# Nanobody substitutions against a RelE/StbE family toxin

The target is a type II toxin-antitoxin system mRNA interferase toxin of the RelE/StbE family, from Labrys.

Target sequence: MQVRWTTPALSDIEHIHAWHKPHSEHDAAKLVSRLRERAESLAALPKQGRPGRVAGTRELTVSGTSYLILYRLRGDYVDLLRVLHTRQQWPLKS

Starting nanobody, numbered sequentially along the chain: QVQLVETGGGLVQAGGSLRLSCATSGFDLRFYSAGWYRQAPGKERELVASIGVLGNTKYADSVKGRFTISRDNAKNTISLEMNSLKPDDTAVYYCNIFDNLHRPSENWGQGTQVTVSS

Predicted starting complex, target first:
Amino acid sequence: MQVRWTTPALSDIEHIHAWHKPHSEHDAAKLVSRLRERAESLAALPKQGRPGRVAGTRELTVSGTSYLILYRLRGDYVDLLRVLHTRQQWPLKS
Amino acid sequence: QVQLVETGGGLVQAGGSLRLSCATSGFDLRFYSAGWYRQAPGKERELVASIGVLGNTKYADSVKGRFTISRDNAKNTISLEMNSLKPDDTAVYYCNIFDNLHRPSENWGQGTQVTVSS
Repeated sequence: MQVRWTTPALSDIEHIHAWHKPHSEHDAAKLVSRLRERAESLAALPKQGRPGRVAGTRELTVSGTSYLILYRLRGDYVDLLRVLHTRQQWPLKS
Repeated sequence: QVQLVETGGGLVQAGGSLRLSCATSGFDLRFYSAGWYRQAPGKERELVASIGVLGNTKYADSVKGRFTISRDNAKNTISLEMNSLKPDDTAVYYCNIFDNLHRPSENWGQGTQVTVSS
């Protein structure tokens, strides 16, 4: 199947990088690279995620991280909808 | 076009309860994190409750245990149950959606006034 990145999912990756970069730029880059690699693996194994909490979606937990990929199977496509933290975060004070 | 309409505010005595409702339109609420914000006169707007895409919730310390946020994606609504209200809860309350950097959308509603008398 073919993986498609929606604009919200691309924004999620950029925001995750920005969230982690002040702590460690190296770890932020490594995290984003792993998230992208796991998302792209859905092309070969589209059903490896479990049925999602949002109806009509699937969730792929990314091992070794606190993130999951929310995606949907549509025809020959895997649509990446969001990349989400497994726990709700609260905004850092500016 | 993102639109958010807040209702359910009013005047209530300290210790009382209110339920706020946020009608959303112009986007698919299922895929967005949402929150309730409040702004007292002369203060900055602050987030008081949030609910994620996956249904997980968090609260400001000042309202924890008293306020409950919920969402109904089928009805495109976000709600805030407010119990044990205090005069310090007096503010205009707004709902909005926000991104992973907790930046709210630019499409604020008019808000709903909550006034808690002693």

All structures and binding outcomes here are computational estimates, and none has been measured.

## L54I and N56Y

The starting nanobody is our template, the design each variant is made from and compared with. In its CDR2, L54 packs against target R53, L68 and L84, and N56 against target Q88. Is L54I with N56Y predicted to be favourable or unfavourable for binding?

Result: Unfavourable. The variant cannot be placed reliably on the target. Branching nearer the backbone at 54 or a bulky ring at 56 may spoil the fit.

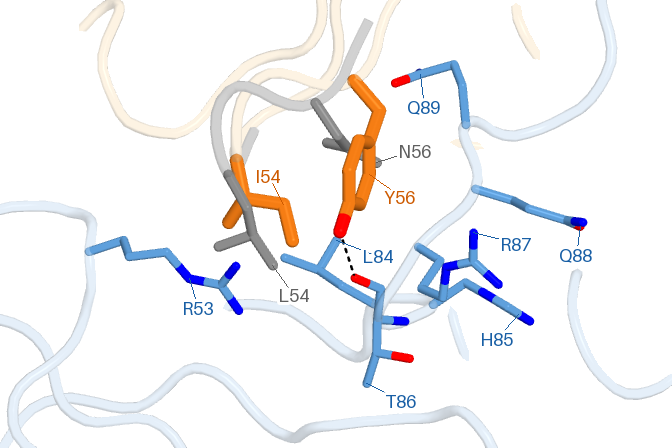
L54I and N56Y near target R53, L84 and Q88, with old side chains gray, new ones orange and target residues blue. Here and below, any dashes link polar atoms that lie close in one sampled model; some don't hold up in repeat predictions, and the text doesn't count them.

## R30E and G52S

R30 in CDR1 rests on target V54, near the like charge of target R72, while G52 in CDR2 grazes target Q88. Would R30E with G52S tighten or loosen the predicted grip?

Result: Loosen it greatly, leaving no dependable pose. Reversing the charge should relieve repulsion, but glutamate may suit the nonpolar V54 poorly, or position 52 may need glycine's flexibility.

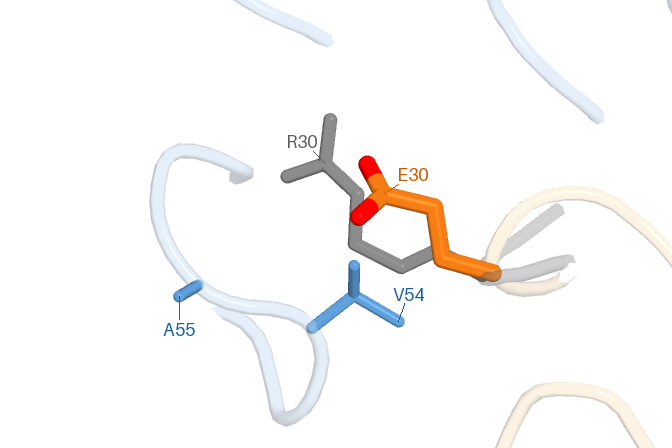
R30E laid onto the template's pose, near target V54 and A55.

## F31Y and L54S

F31 in CDR1 packs on target L70 and L81, and its backbone hydrogen-bonds to target R82. L54 lies against target R53, L68 and L84. Suppose F31Y and L54S were present. Would we expect a poorer binder?

Result: Yes, a much poorer one, with an uncertain pose. Both substitutions bring a hydroxyl to leucine-rich surface, and serine probably gives up much of the packing at 54.

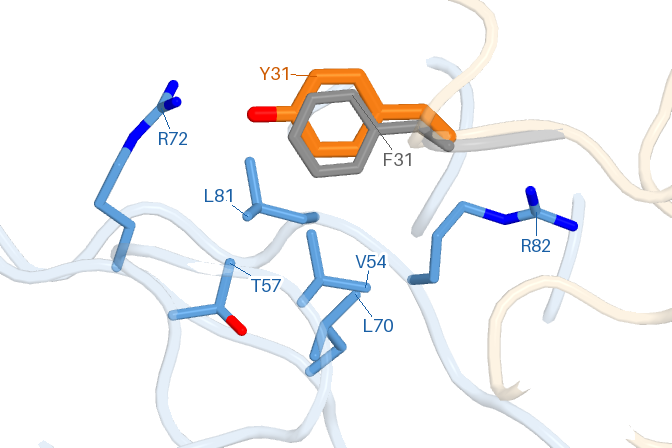
F31Y laid onto the template's pose, near target L70, L81 and R82.

## D99E and R103A

In CDR3, D99 packs on target H15 and R103 hydrogen-bonds to it. Does the D99E, R103A variant lose predicted affinity?

Result: No, it is about preserved. E99 has no lasting contact and A103 just brushes target L92. The pose shifts, taking binder F31 off target L70 and framework L47 off target W90 and P91. The original contacts appear dispensable, but we keep the template.

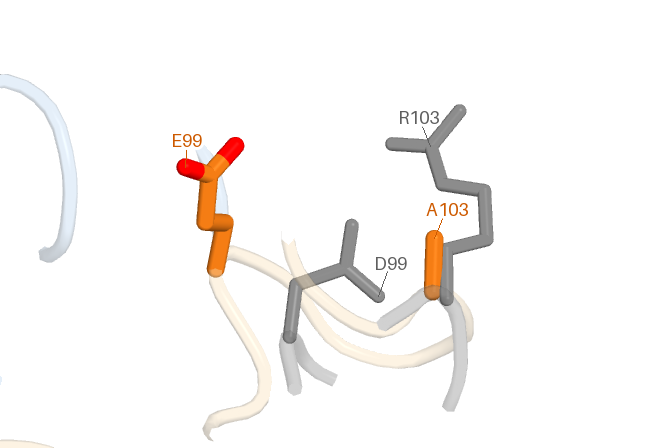
D99E and R103A, with the old binder laid onto the new pose and no target residue close enough to draw.

## Y59F and R103Y

Y59 in CDR2 only skims target W90, and R103 hydrogen-bonds to target H15. Is Y59F with R103Y favourable or unfavourable for modelled binding?

Result: Unfavourable, and no trustworthy pose emerges. Since arginine could go in the previous variant, the likelier trouble is the new ring at 103 or the missing hydroxyl at 59.

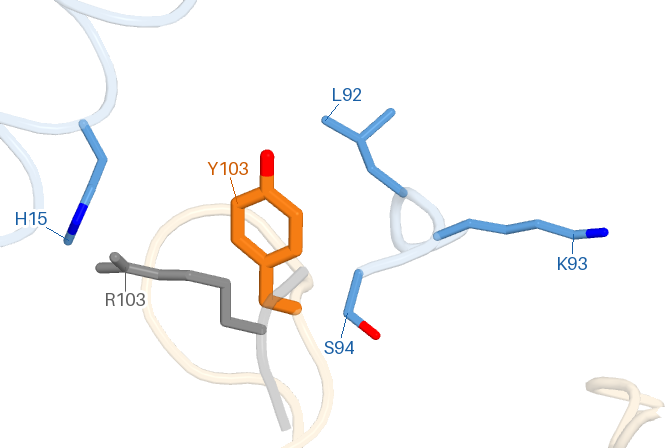
R103Y near target H15, L92 and K93.

## V53S and L54R

Binder V53 and L54 both pack on target L84, and L54 also meets target R53 and L68. Would V53S with L54R tighten or loosen the computed grip?

Result: Loosen it sharply. The pose is unresolved, but the pair plausibly strips hydrophobic cover from L84 and brings a positive charge up to target R53.

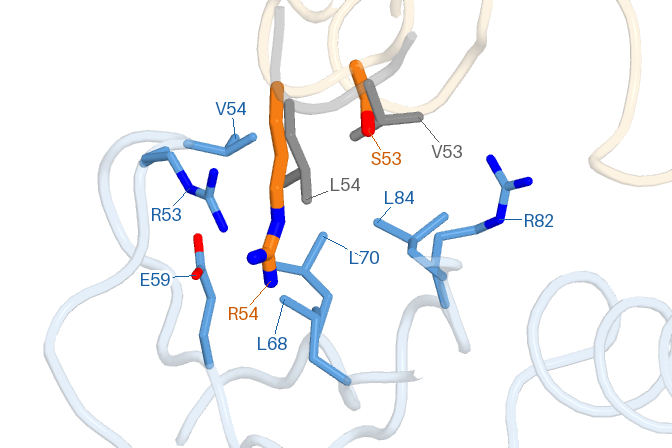
V53S and L54R laid onto the template's pose, near target R53, L68 and L84.

## F98Y

F98 in CDR3 makes only glancing contact with target Q88. Suppose it became tyrosine. Would the predicted binder be poorer?

Result: No, about as good as before. The new hydroxyl hydrogen-bonds to Q88, while binder H102 stops packing on target W90. Gain and loss may cancel, and the template keeps F98.

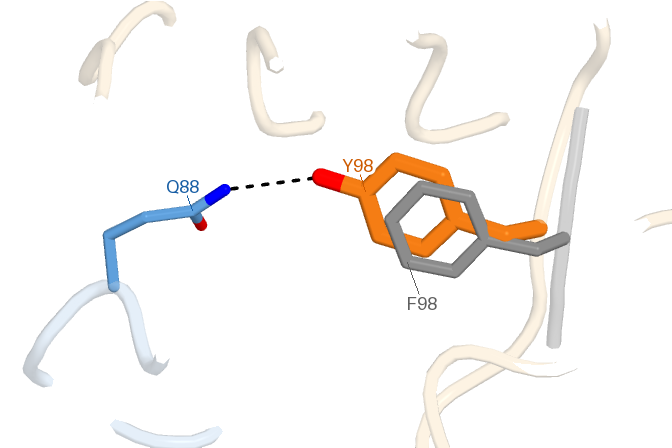
F98Y beside target Q88.

## N100E

N100 in CDR3 hydrogen-bonds to target D12 and packs on target H15, both in a helix. Does the N100E variant lose modelled affinity?

Result: Yes, affinity is lost, along with any reliable pose. Glutamate is longer, normally cannot donate a side-chain hydrogen bond, and would probably be repelled by D12.

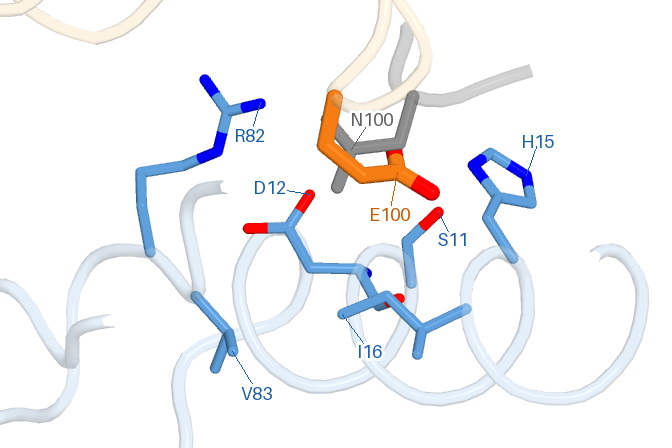
N100E near target S11, D12 and H15.

## N100L

Take the same asparagine, against target D12 and H15. Is the uncharged N100L expected to be favourable or unfavourable for binding?

Result: Unfavourable, again without a settled pose. Charge therefore cannot explain both losses. Leucine offers no side-chain hydrogen bond, suggesting that this site prefers a compact polar residue.

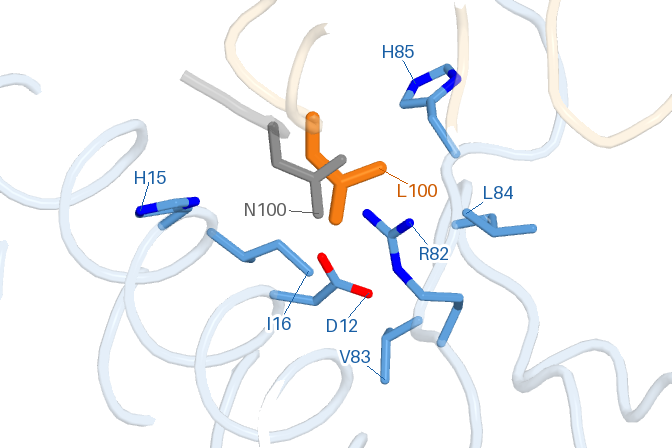
N100L near target D12, H15 and R82.

## F31Y and S50R

F31 sits on target L70 and L81 with its backbone bonded to target R82, and S50 in CDR2 hydrogen-bonds to target Q88. Would F31Y with S50R tighten or loosen the predicted grip?

Result: Loosen it considerably, and the placement becomes uncertain. Arginine may be too large for position 50. Tyrosine at 31 has now featured in two large losses, though never alone.

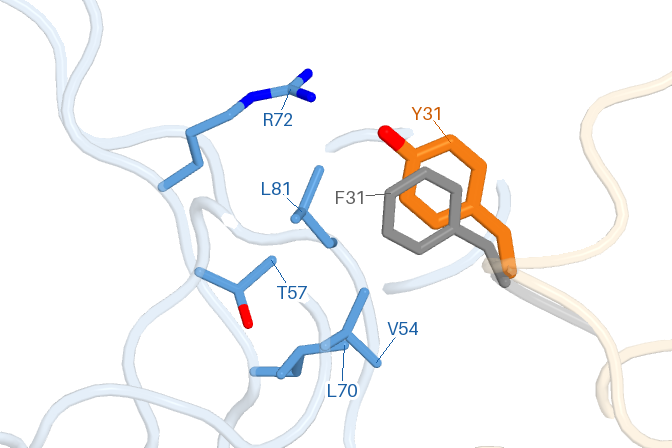
F31Y laid onto the template's pose, near target V54, L70 and L81.

## R30I

R30 packs on target V54 while holding its positive charge close to target R72. Suppose R30I were present. Would the modelled binder be poorer?

Result: No, a better one. I30 still packs on V54 and the pose shifts: binder F31 leaves target L70 and gains T6 and P8, while binder L54 picks up L70. Isoleucine probably removes repulsion while supplying nonpolar packing, which glutamate could not do as well. R30I enters the template.

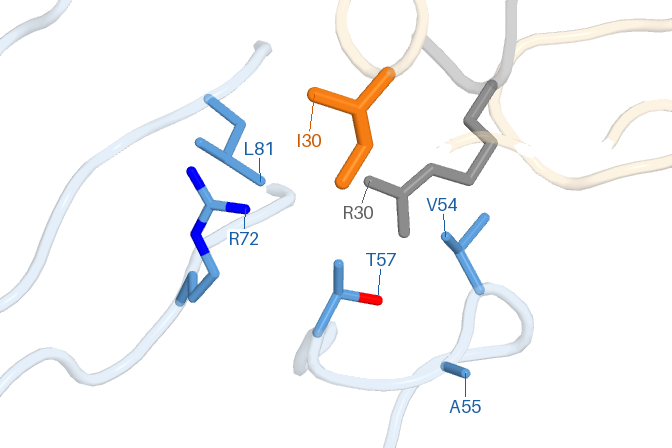
R30I near target V54, T57, R72 and L81.

## S50A and R103D

In the new template, S50 packs on target W90 and R103 has no persistent contact. Does the S50A, R103D variant lose computed affinity?

Result: No, it stays about level. A50 still packs on W90, D103 brushes target K93, and binder L54 gains target E59. Binder N100 loses its hydrogen bonds to target S11 and D12 and its packing on H15, so these may be replaceable. The template stays.

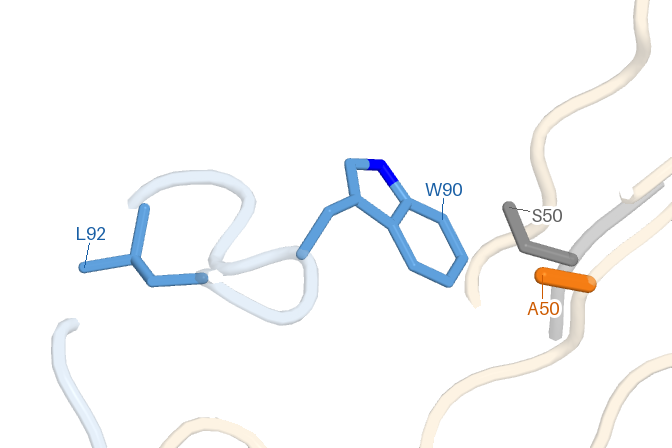
S50A near target W90 and L92.

## F31S and H102Q

F31 now packs on target T6, P8 and L81, its backbone still bonded to target R82. H102 in CDR3 rests on target P91. Is F31S with H102Q predicted to be favourable or unfavourable for binding?

Result: Strongly favourable. S31 keeps P8 and the backbone bond, while Q102 lightly touches target Q88 through P91. Binder I30 gains target T57 and L81, and binder Y32 gains P8. Removing the ring may let CDR1 settle closer, although glutamine could share the credit. Both join the template.

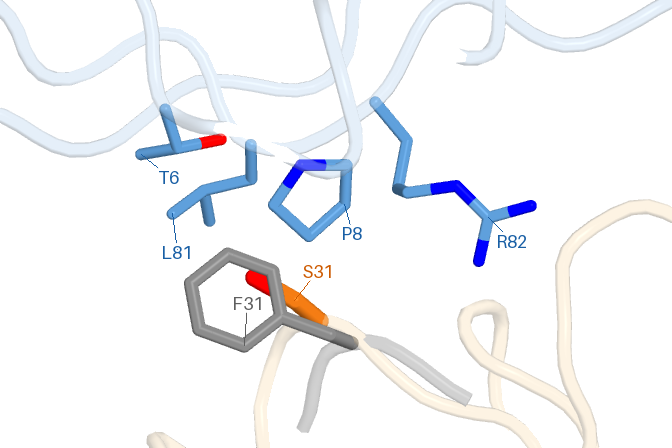
F31S near target T6, P8, L81 and R82.

## D28P and N100H

D28 in CDR1 forms a salt bridge with target R72. N100 hydrogen-bonds to target D12 and the backbone of P8, and packs on H15. Would D28P with N100H tighten or loosen the expected grip?

Result: Loosen it greatly. P28 makes no steady contact, H100 retains only the H15 packing, and binder L101 comes off H15. Losing the salt bridge or fitting a ring against the helix could each be costly.

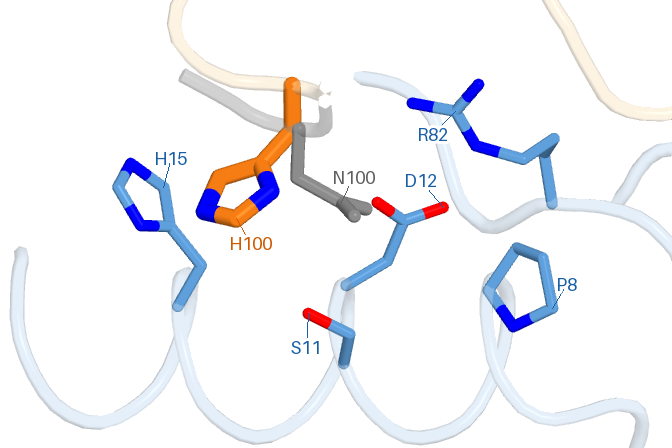
N100H near target P8, D12 and H15.

## S50G and N100T

S50 now packs on target P91, and N100 bonds to target D12 and the P8 backbone while resting on H15. Suppose S50G and N100T were present. Would we predict a poorer binder?

Result: No, a better one. G50 just grazes target W90, while T100 packs on target P8, S11 and R82 and hydrogen-bonds to H15. Threonine fits the idea of a compact polar residue here, though its effect cannot be separated from glycine's. The template takes both.

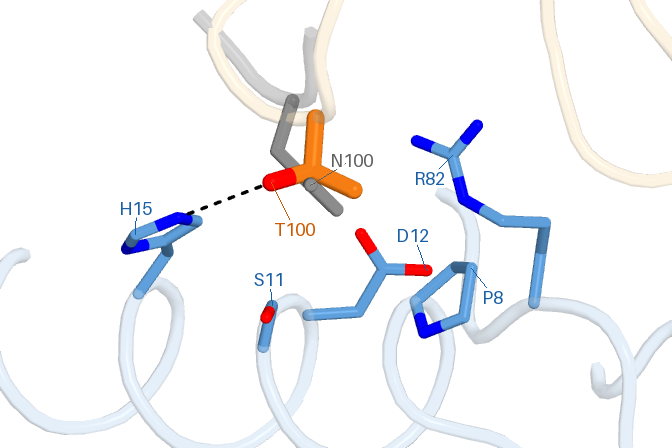
N100T near target P8, S11, H15 and R82.

## S31I and G55I

S31 packs on target P8 and bonds through its backbone to target R82, while G55 in CDR2 skims target V54. Does the S31I, G55I variant lose predicted affinity?

Result: Yes, a great deal. I31 keeps those contacts and adds target L81, and I55 packs on V54. However, binder I30 trades target R72 and L81 for V54, and binder Y32 loses P8. The added bulk seems to displace useful neighbours.

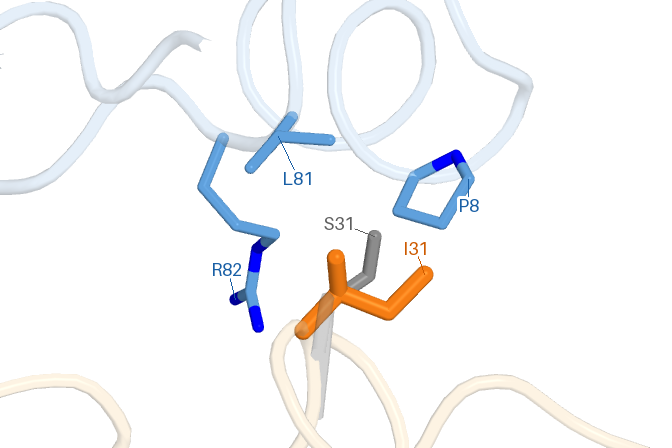
S31I near target P8, L81 and R82.

## I51K and R103K

I51 in CDR2 scarcely touches target W90, and R103 has no lasting partner. Is I51K with R103K favourable or unfavourable for computed binding?

Result: Favourable, and both go into the template. K51 remains marginal to W90 and K103 finds no steady partner, so the contacts do not explain the gain.

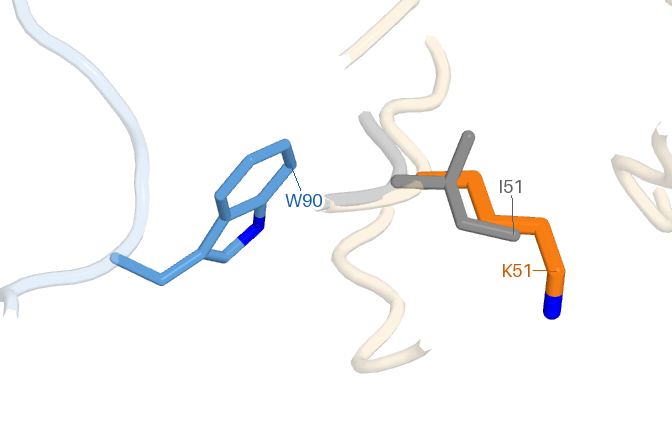
I51K beside target W90.

## L54E and Q102E

L54 packs on target R53, L70 and L84, and Q102 now packs on target Q88 and L92. Would L54E with Q102E tighten or loosen the modelled grip?

Result: Loosen it severely, with no credible pose. Although R53 offers an opposite charge, both glutamates would lie against target leucines, where shedding water is probably costly.

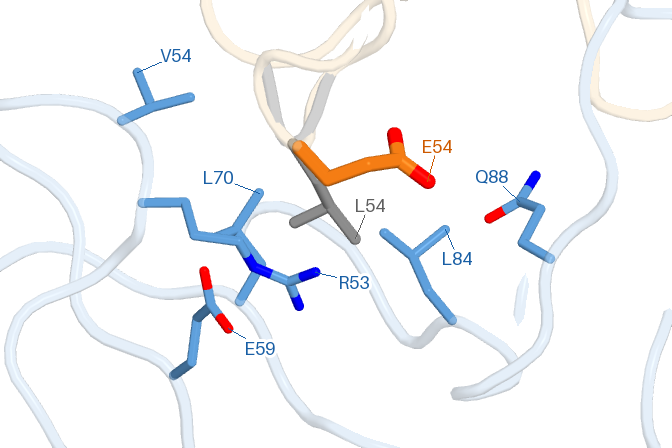
L54E laid onto the template's pose, near target R53, E59, L70 and L84.

## S31W and P104Y

S31 lies against target P8 with its backbone bonded to target R82, and P104 in CDR3 makes no steady contact. Suppose S31W and P104Y were present. Would the predicted binder be poorer?

Result: Yes, much poorer, and its pose is in doubt. Tryptophan probably crowds the space that binder I30 and Y32 use, and losing proline may also alter CDR3's shape.

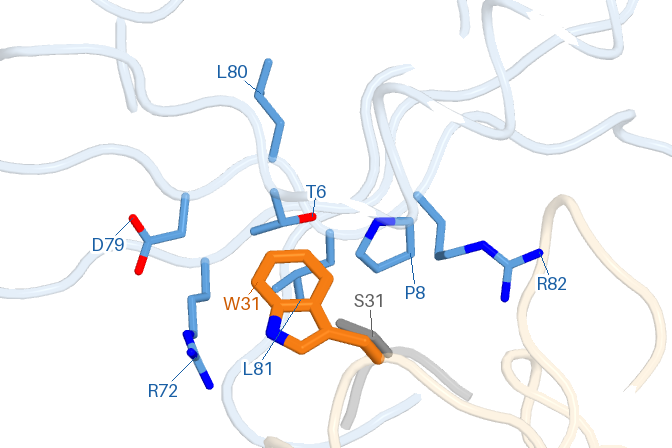
S31W laid onto the template's pose, near target P8, L81 and R82.

## The resulting design

The best design carries R30I, F31S, S50G, I51K, N100T, H102Q and R103K. It is predicted to bind far better than the starting nanobody, with a confidently modelled interface.

Final sequence: QVQLVETGGGLVQAGGSLRLSCATSGFDLISYSAGWYRQAPGKERELVAGKGVLGNTKYADSVKGRFTISRDNAKNTISLEMNSLKPDDTAVYYCNIFDTLQKPSENWGQGTQVTVSS

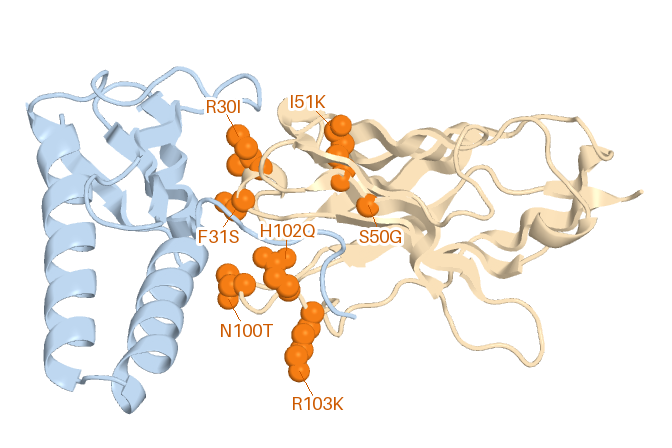
The whole final complex, with the target pale blue, the binder pale orange and side chains that differ from the start as orange spheres.

## What does this target want from a binder?

In CDR1, the predictions favour an acidic residue at 28 to pair with target R72, and a nonpolar one at 30 to pack on target T57, R72 and L81. Isoleucine at 30 is the only gain traced to a single substitution. Position 31 seems best small, bonding through its backbone to target R82 and sharing target P8 with binder Y32.

In CDR2, they favour leucine at 54, against target R53, L70 and L84, and a small residue at 50. Binder K58 packs on target W90 and P91, with F98 from CDR3 also on W90. Elsewhere in CDR3, they favour a compact polar residue at 100 against target P8 and S11, with L101 on target H15 and an uncharged glutamine at 102 against target Q88 and L92. Position 103 tolerates several side chains.

The predictions argue against glutamate or leucine at 100. With less certainty, because these substitutions came in pairs, they also argue against charge at 30, bulk at 31 or 55, replacing L54, and giving up the D28 salt bridge.